# Editing a minibinder against a DUF1330 protein

The target was a DUF1330 domain-containing protein from Actinomycetes.

Target sequence: MSTDSGLPPDDRCTVDPRRGQFAQLSALPPDEPVTMLNLLRYREVADYSGAEDLTPVEPITGAEAYRIYTEGAMPHLRAAGAQVISHGQCGPTVIGPADEEWDSILIVRYPNPAAFVDMVKAPEYQSLSRHRTAALADARLIATSV

Starting binder sequence: MRLTLDELREILRSYGADDEAFEFIVSRVRERARRGLRLLEAPFARDPASGLWYVVRLIVEEITDDTITLESMRIYKRRQ

In silico complex, binder last:
Amino acid sequence: MSTDSGLPPDDRCTVDPRRGQFAQLSALPPDEPVTMLNLLRYREVADYSGAEDLTPVEPITGAEAYRIYTEGAMPHLRAAGAQVISHGQCGPTVIGPADEEWDSILIVRYPNPAAFVDMVKAPEYQSLSRHRTAALADARLIATSV
Amino acid sequence: MRLTLDELREILRSYGADDEAFEFIVSRVRERARRGLRLLEAPFARDPASGLWYVVRLIVEEITDDTITLESMRIYKRRQ
Repeated sequence: MSTDSGLPPDDRCTVDPRRGQFAQLSALPPDEPVTMLNLLRYREVADYSGAEDLTPVEPITGAEAYRIYTEGAMPHLRAAGAQVISHGQCGPTVIGPADEEWDSILIVRYPNPAAFVDMVKAPEYQSLSRHRTAALADARLIATSV
Repeated sequence: MRLTLDELREILRSYGADDEAFEFIVSRVRERARRGLRLLEAPFARDPASGLWYVVRLIVEEITDDTITLESMRIYKRRQ
């Protein structure tokens, strides 16, 4: 029996697109750059239960898992024409819910929405992104026009 | 809610935590506090009956050498 007798997971935490959210990118101006704003909170211990073939011999932190993902993702970003605008460590949330915090901000500009979409749909990228899913307790990924 | 660290240890121990898990939790609270962060959420003990993990979620106002002051503390089970 897989019935969870504890509190339900926080349904506001999400690390991957929900059904339909990714498709919204097709409505963006196709010939204009898109800048993707990432807010990231790492798991204290990465969770590879959804990618057992990638499970490290010893447990790693979410931050370490995210670094593995980022190192593998850099060639894909370069091939897509992406430019990392900013990568920073977050401090306290000054305005927001009391239980909302972020560890890192990552801002990446793509030459157009298709560059981002094609990169994330590639099978090699999708296989790599399982490290990202294992790494994160919560995330936001927001398309902006900066 | 203000607790001594010994009281926190006993709470986590009642869910099956060992001293290593307790020390991990406290060390992560302190490190995040140095960055101005208040939230810690981490697995700390496995429930052998269900195979699920007990997870603690703390919103910390202050931690000293021997006390911790919490805005909230939640313990729940999940797959990890």

Every structure and binding outcome described here was computed rather than measured.

## 1. Candidate Q80S

Q80S had no predicted effect on binding to the target. At the binder's C-terminus, glutamine had packed against target D47 and hydrogen-bonded to the backbone of A46. The shorter serine hydrogen-bonded to D47 instead and kept the backbone bond to target R43. The starting design remained the running best.

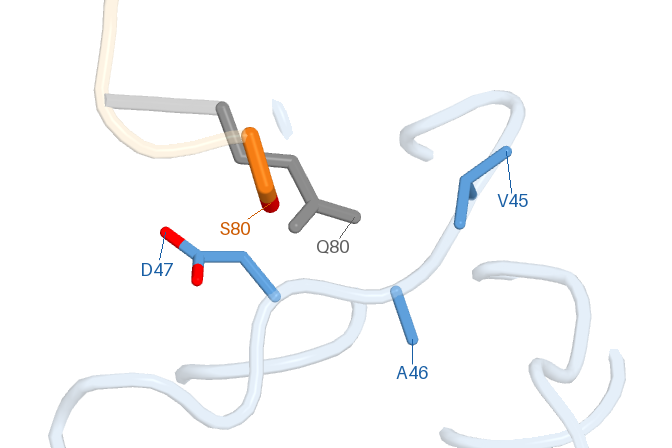
Q80S beside target V45, A46 and D47, with the old side chain gray, the new one orange and target residues blue. These views use one predicted model apiece and draw its polar contacts as dashes; the text goes by what most predictions agree on, which may be fewer bonds.

## 2. Candidate L37K

With L37K swapped in, the binder ended up with stronger predicted binding. The loop leucine had simply rested against target G91 and E101. Lysine preserved that packing while adding a salt bridge to D103 and hydrogen bonds to the backbones of C90 and W102, although binder R35 lost its own bridge to D103. A flexible hydrocarbon stem ending in a positive charge apparently suited this acidic, carbonyl-lined site. The candidate became the running best.

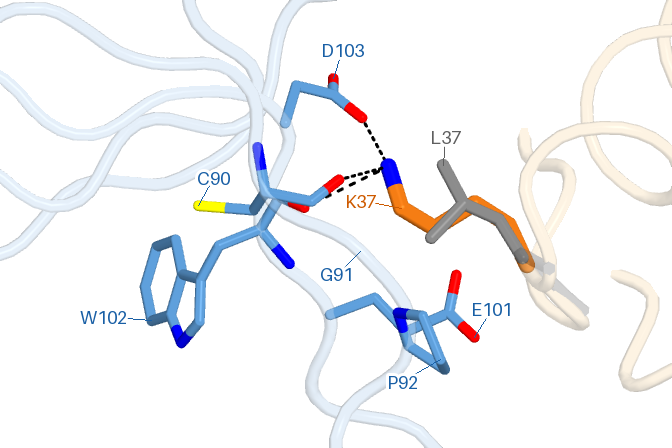
L37K among target C90, G91, P92, E101, W102 and D103.

## 3. Candidate Q80S

Q80S was worth another look because, alongside K37, it again left predicted binding unmoved. Serine once more traded packing on target D47 for a hydrogen bond, and the backbone bond to R43 persisted. The edit was not kept.

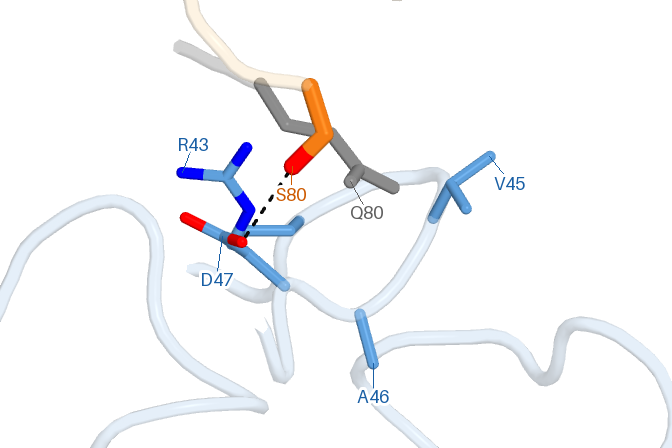
Q80S near target R43, V45, A46 and D47.

## 4. Candidate R35K

R35K was neutral in the prediction. In the running best, this arginine in the binder's second helix only grazed target G91 and P92, and lysine did the same. With K37 now engaging target D103, position 35 seemed to have little left to do. Arginine stayed.

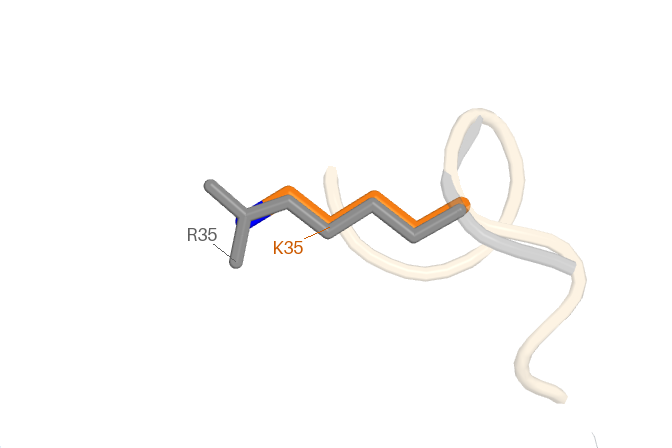
R35K, with no target residue close enough to be drawn.

## 5. Candidate L40R+I75V

Swapping in L40R+I75V gave a far weaker predicted binder. Previously, L40 in the binder's second strand had packed against target E44, while I75 in the fourth had made a backbone-to-backbone hydrogen bond with target S5. The candidate could not be placed reliably on the target, so its new contacts were unknown and neither edit could be singled out. Both were discarded.

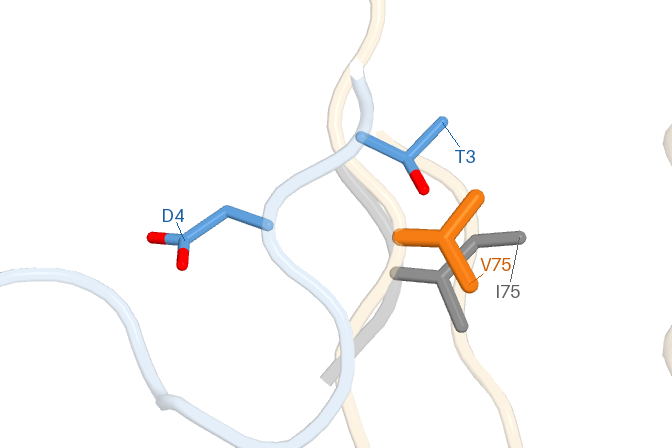
The I75V edit near target T3 and D4.

## 6. Candidate L39R

L39R merited attention because it impaired predicted binding. Leucine in the second strand had packed against target R41 and E101, with a backbone hydrogen bond to the latter. Arginine retained these contacts and reached the backbone of D99, but brought a positive charge close to target R41. Binder R57 also lost its hold on D99. Charge repulsion plausibly outweighed the added hydrogen bond, and leucine was retained.

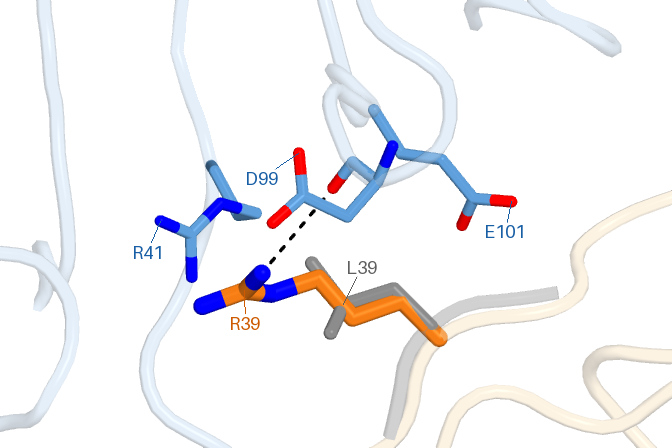
L39R beside target R41, D99 and E101.

## 7. Candidate R57H

For R57H, the prediction showed essentially no effect. Arginine in the third strand had formed a salt bridge and a hydrogen bond with target D99, while lying near the like charge of target R41. Histidine only brushed D99. Lost attraction and relieved repulsion may have cancelled, or neither may have mattered much. The running best stood.

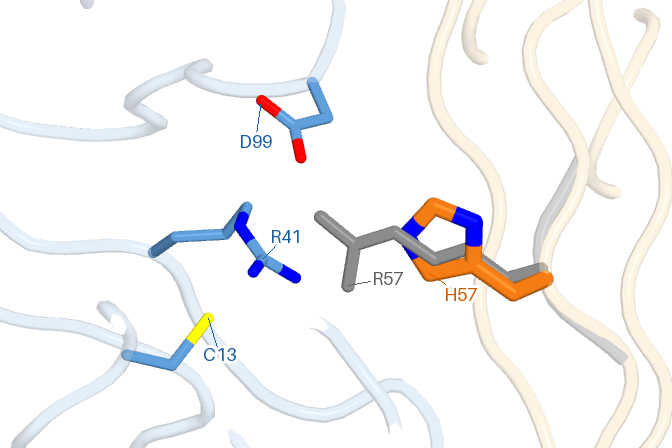
R57H near target C13, R41 and D99.

## 8. Candidate I59Y

Once I59Y was swapped in, the binder was predicted to bind more weakly. Isoleucine in the third strand had packed on target D99, and tyrosine touched both A98 and D99. The contacts did not explain the decline, though the large ring may have fitted awkwardly against this target loop. The edit was dropped.

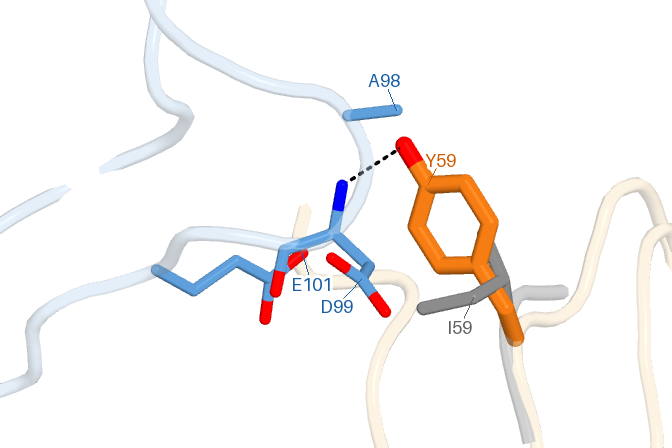
I59Y against target A98, D99 and E101.

## 9. Candidate I75L

I75L was notable for leaving modelled binding about where it was. Leucine preserved the backbone pairing with target S5 and added packing on T3 and S5, while binder M73 lost its contact with T3. Packing along the target's N-terminal stretch thus appeared to be redistributed without net gain. Isoleucine remained.

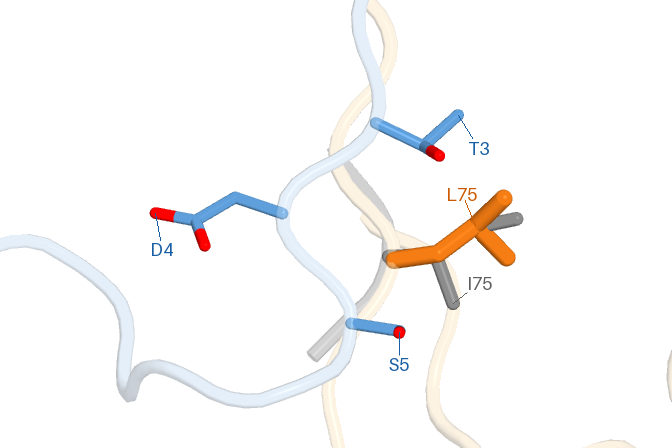
I75L alongside target T3, D4 and S5.

## 10. Candidate Q80A

Q80A was computed to be neither favorable nor unfavorable. Alanine gave up the backbone bond to target R43 and the packing on D47, making only glancing contact with those residues and S49. This tolerance suggested that the binder's last residue contributed little. The edit was not adopted.

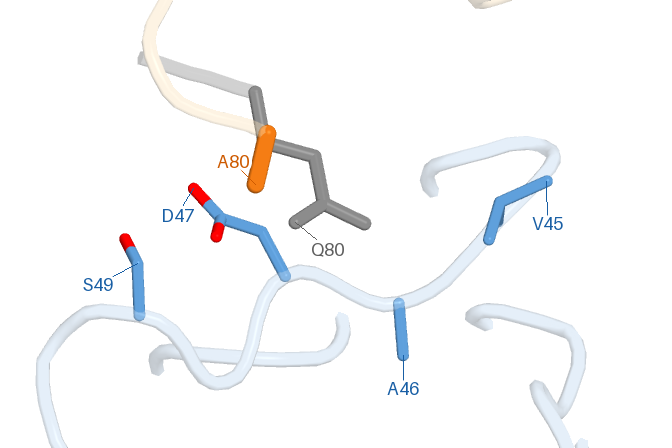
Q80A near target V45, A46, D47 and S49.

## 11. Candidate L3F+R78E

With L3F+R78E in place, the binder ended up weaker in the prediction. Position 3, in the first strand, made no lasting target contact as leucine or phenylalanine. In the fourth strand, R78 had sat near target R43, and glutamate exchanged that like-charge pairing for another with target D47. Binder Q80 also lost its contacts with R43 and D47. Either the new repulsion or a disturbance of the fold by phenylalanine could have been responsible, and neither edit was kept.

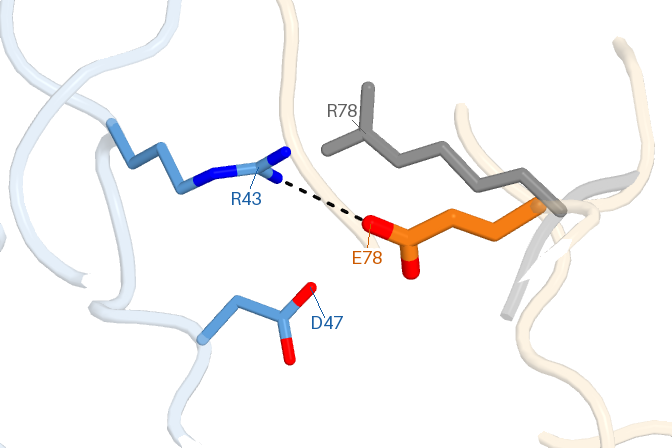
The R78E edit with target R43 and D47.

## 12. Candidate Q80N

Q80N was instructive because it did not shift predicted binding. The shorter amide kept the backbone bond to target R43 and the packing on D47, and added a hydrogen bond to the backbone of A46. As with serine and alanine, altered contacts at this terminus seemed to count for little. Glutamine stayed.

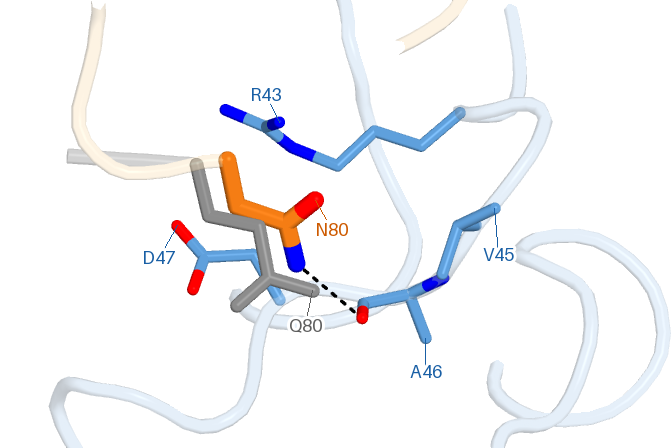
Q80N beside target R43, V45, A46 and D47.

## 13. Candidate F24W

F24W was predicted to be favorable. Phenylalanine in the second helix had packed against target E44, and tryptophan extended this contact to V45. Binder R28 stopped packing on E44, and binder M73 again left target T3. The broader indole ring probably covered more of the target loop's nonpolar surface. This candidate, carrying W24 and K37, became the running best.

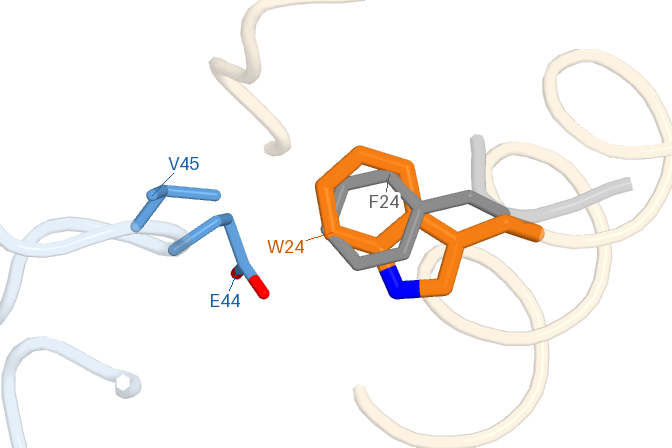
F24W against target E44 and V45.

## 14. Candidate K37I

Swapping in K37I left the binder with far weaker predicted binding. Isoleucine kept only the packing on target E101, losing the contact with G91, the hydrogen bonds to C90 and W102, and the salt bridge to D103. Binder R35 regained D103, but binder R32 lost its salt bridge to E101 and L39 its backbone bond there.

As with the original leucine, the missing amine was a likely cost. Branching close to the backbone may also have unsettled the loop and its neighbours. Lysine was retained.

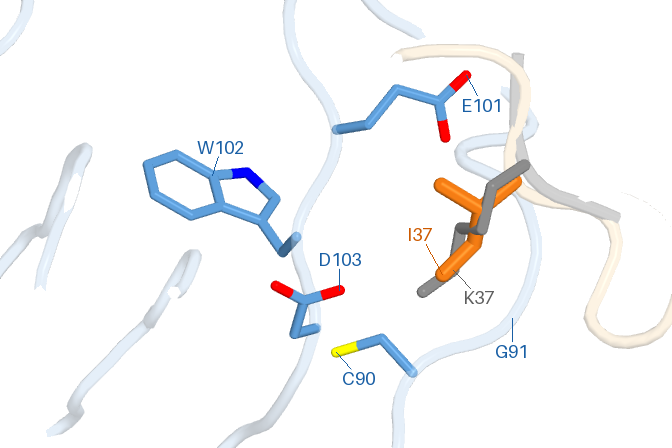
K37I among target C90, G91, E101, W102 and D103.

## 15. Candidate R57K+M73R

R57K+M73R deserved a look because it improved predicted binding. In the fourth strand, methionine had packed against target M1, whereas arginine formed a salt bridge with D4. Lysine at position 57 lost arginine's bonds to target D99 and remained near target R41. The new salt bridge was a plausible source of the gain, but neither edit was tested alone. Both were carried into the new running best.

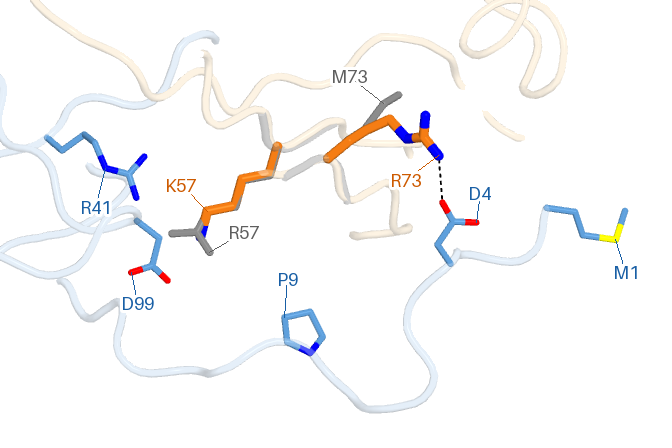
R57K+M73R with target M1, D4, P9, R41 and D99.

## 16. Candidate E41Y

E41Y was strongly unfavorable in the prediction. Binder E41, in the second strand, had formed a salt bridge with target R41. Tyrosine only skimmed target D10, R41 and E44. Binder K57 gained a salt bridge to target D99, while binder R74 lost its packing on target P9. The result suggested that target R41 needed an acidic partner, although the bulk of tyrosine may also have hurt. Glutamate stayed.

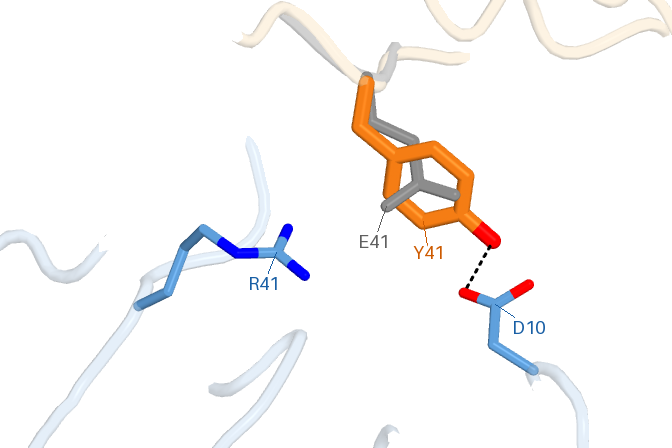
E41Y near target D10 and R41.

## 17. Candidate L40H+E41N

With L40H+E41N swapped in, the binder ended up with much weaker modelled binding. Histidine lost leucine's packing on target E44 and found no stable replacement. Asparagine hydrogen-bonded to target D10 instead of pairing with R41. Binder P43 and I59 lost their packing on target V45 and A98, respectively, while binder K57 picked up contacts with target L7, P8 and D99. The loss was consistent with a need for E41, but the edits could not be separated. Neither was kept.

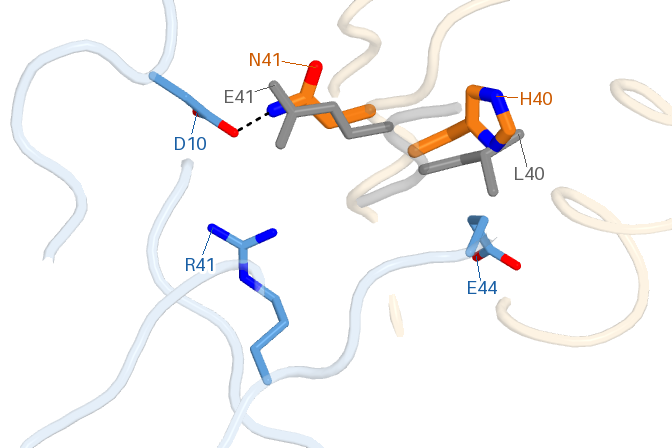
L40H+E41N near target D10, R41 and E44.

## The resulting design

The best design overall was candidate 15, which differed from the start by F24W+L37K+R57K+M73R. Its predicted binding was far better than that of the starting binder, and its interface was modelled with confidence.

Final binder sequence: MRLTLDELREILRSYGADDEAFEWIVSRVRERARRGKRLLEAPFARDPASGLWYVVKLIVEEITDDTITLESRRIYKRRQ

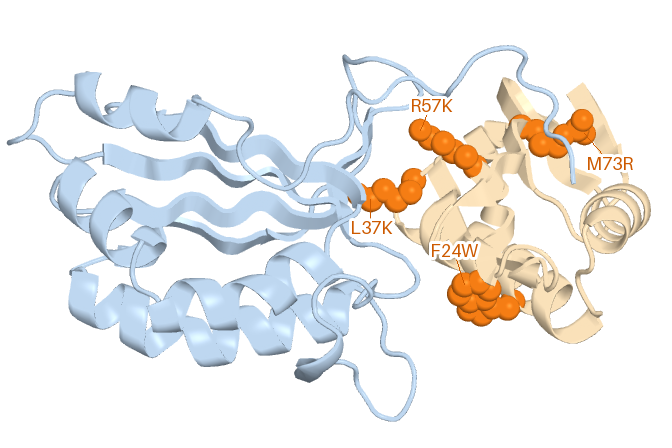
The final complex, with the target pale blue, the binder pale orange and the side chains that differ from the start as orange spheres.

## What the predictions favored

The clearest preferences were for complementary charge at specific sites. Lysine at binder position 37 reached target D103 and nearby backbone carbonyls, outperforming leucine and isoleucine. Glutamate at binder position 41 paired with target R41, and both candidates lacking it fared far worse. Arginine at position 73 engaged target D4, though its benefit was seen only together with K57. Binder R28 and R32 supplied further salt bridges, both to target E44 and the latter also to E101 and D103, but were never varied.

Around these charges, the predictions favored close nonpolar packing: tryptophan at binder position 24 over target E44 and V45, leucine at 39 against R41 and E101, and isoleucine at 59 beside D99. Leucine at 40 also appeared worth preserving, although it was changed only in paired edits. Binder positions 35, 57, 75 and 80 tolerated the single substitutions tried, without gain.

The predictions argued against arginine at binder position 39, tyrosine at 59 and, less certainly, an acid at 78 near target D47. Above all, they favored keeping the positive charge at binder position 37 and the negative charge at 41.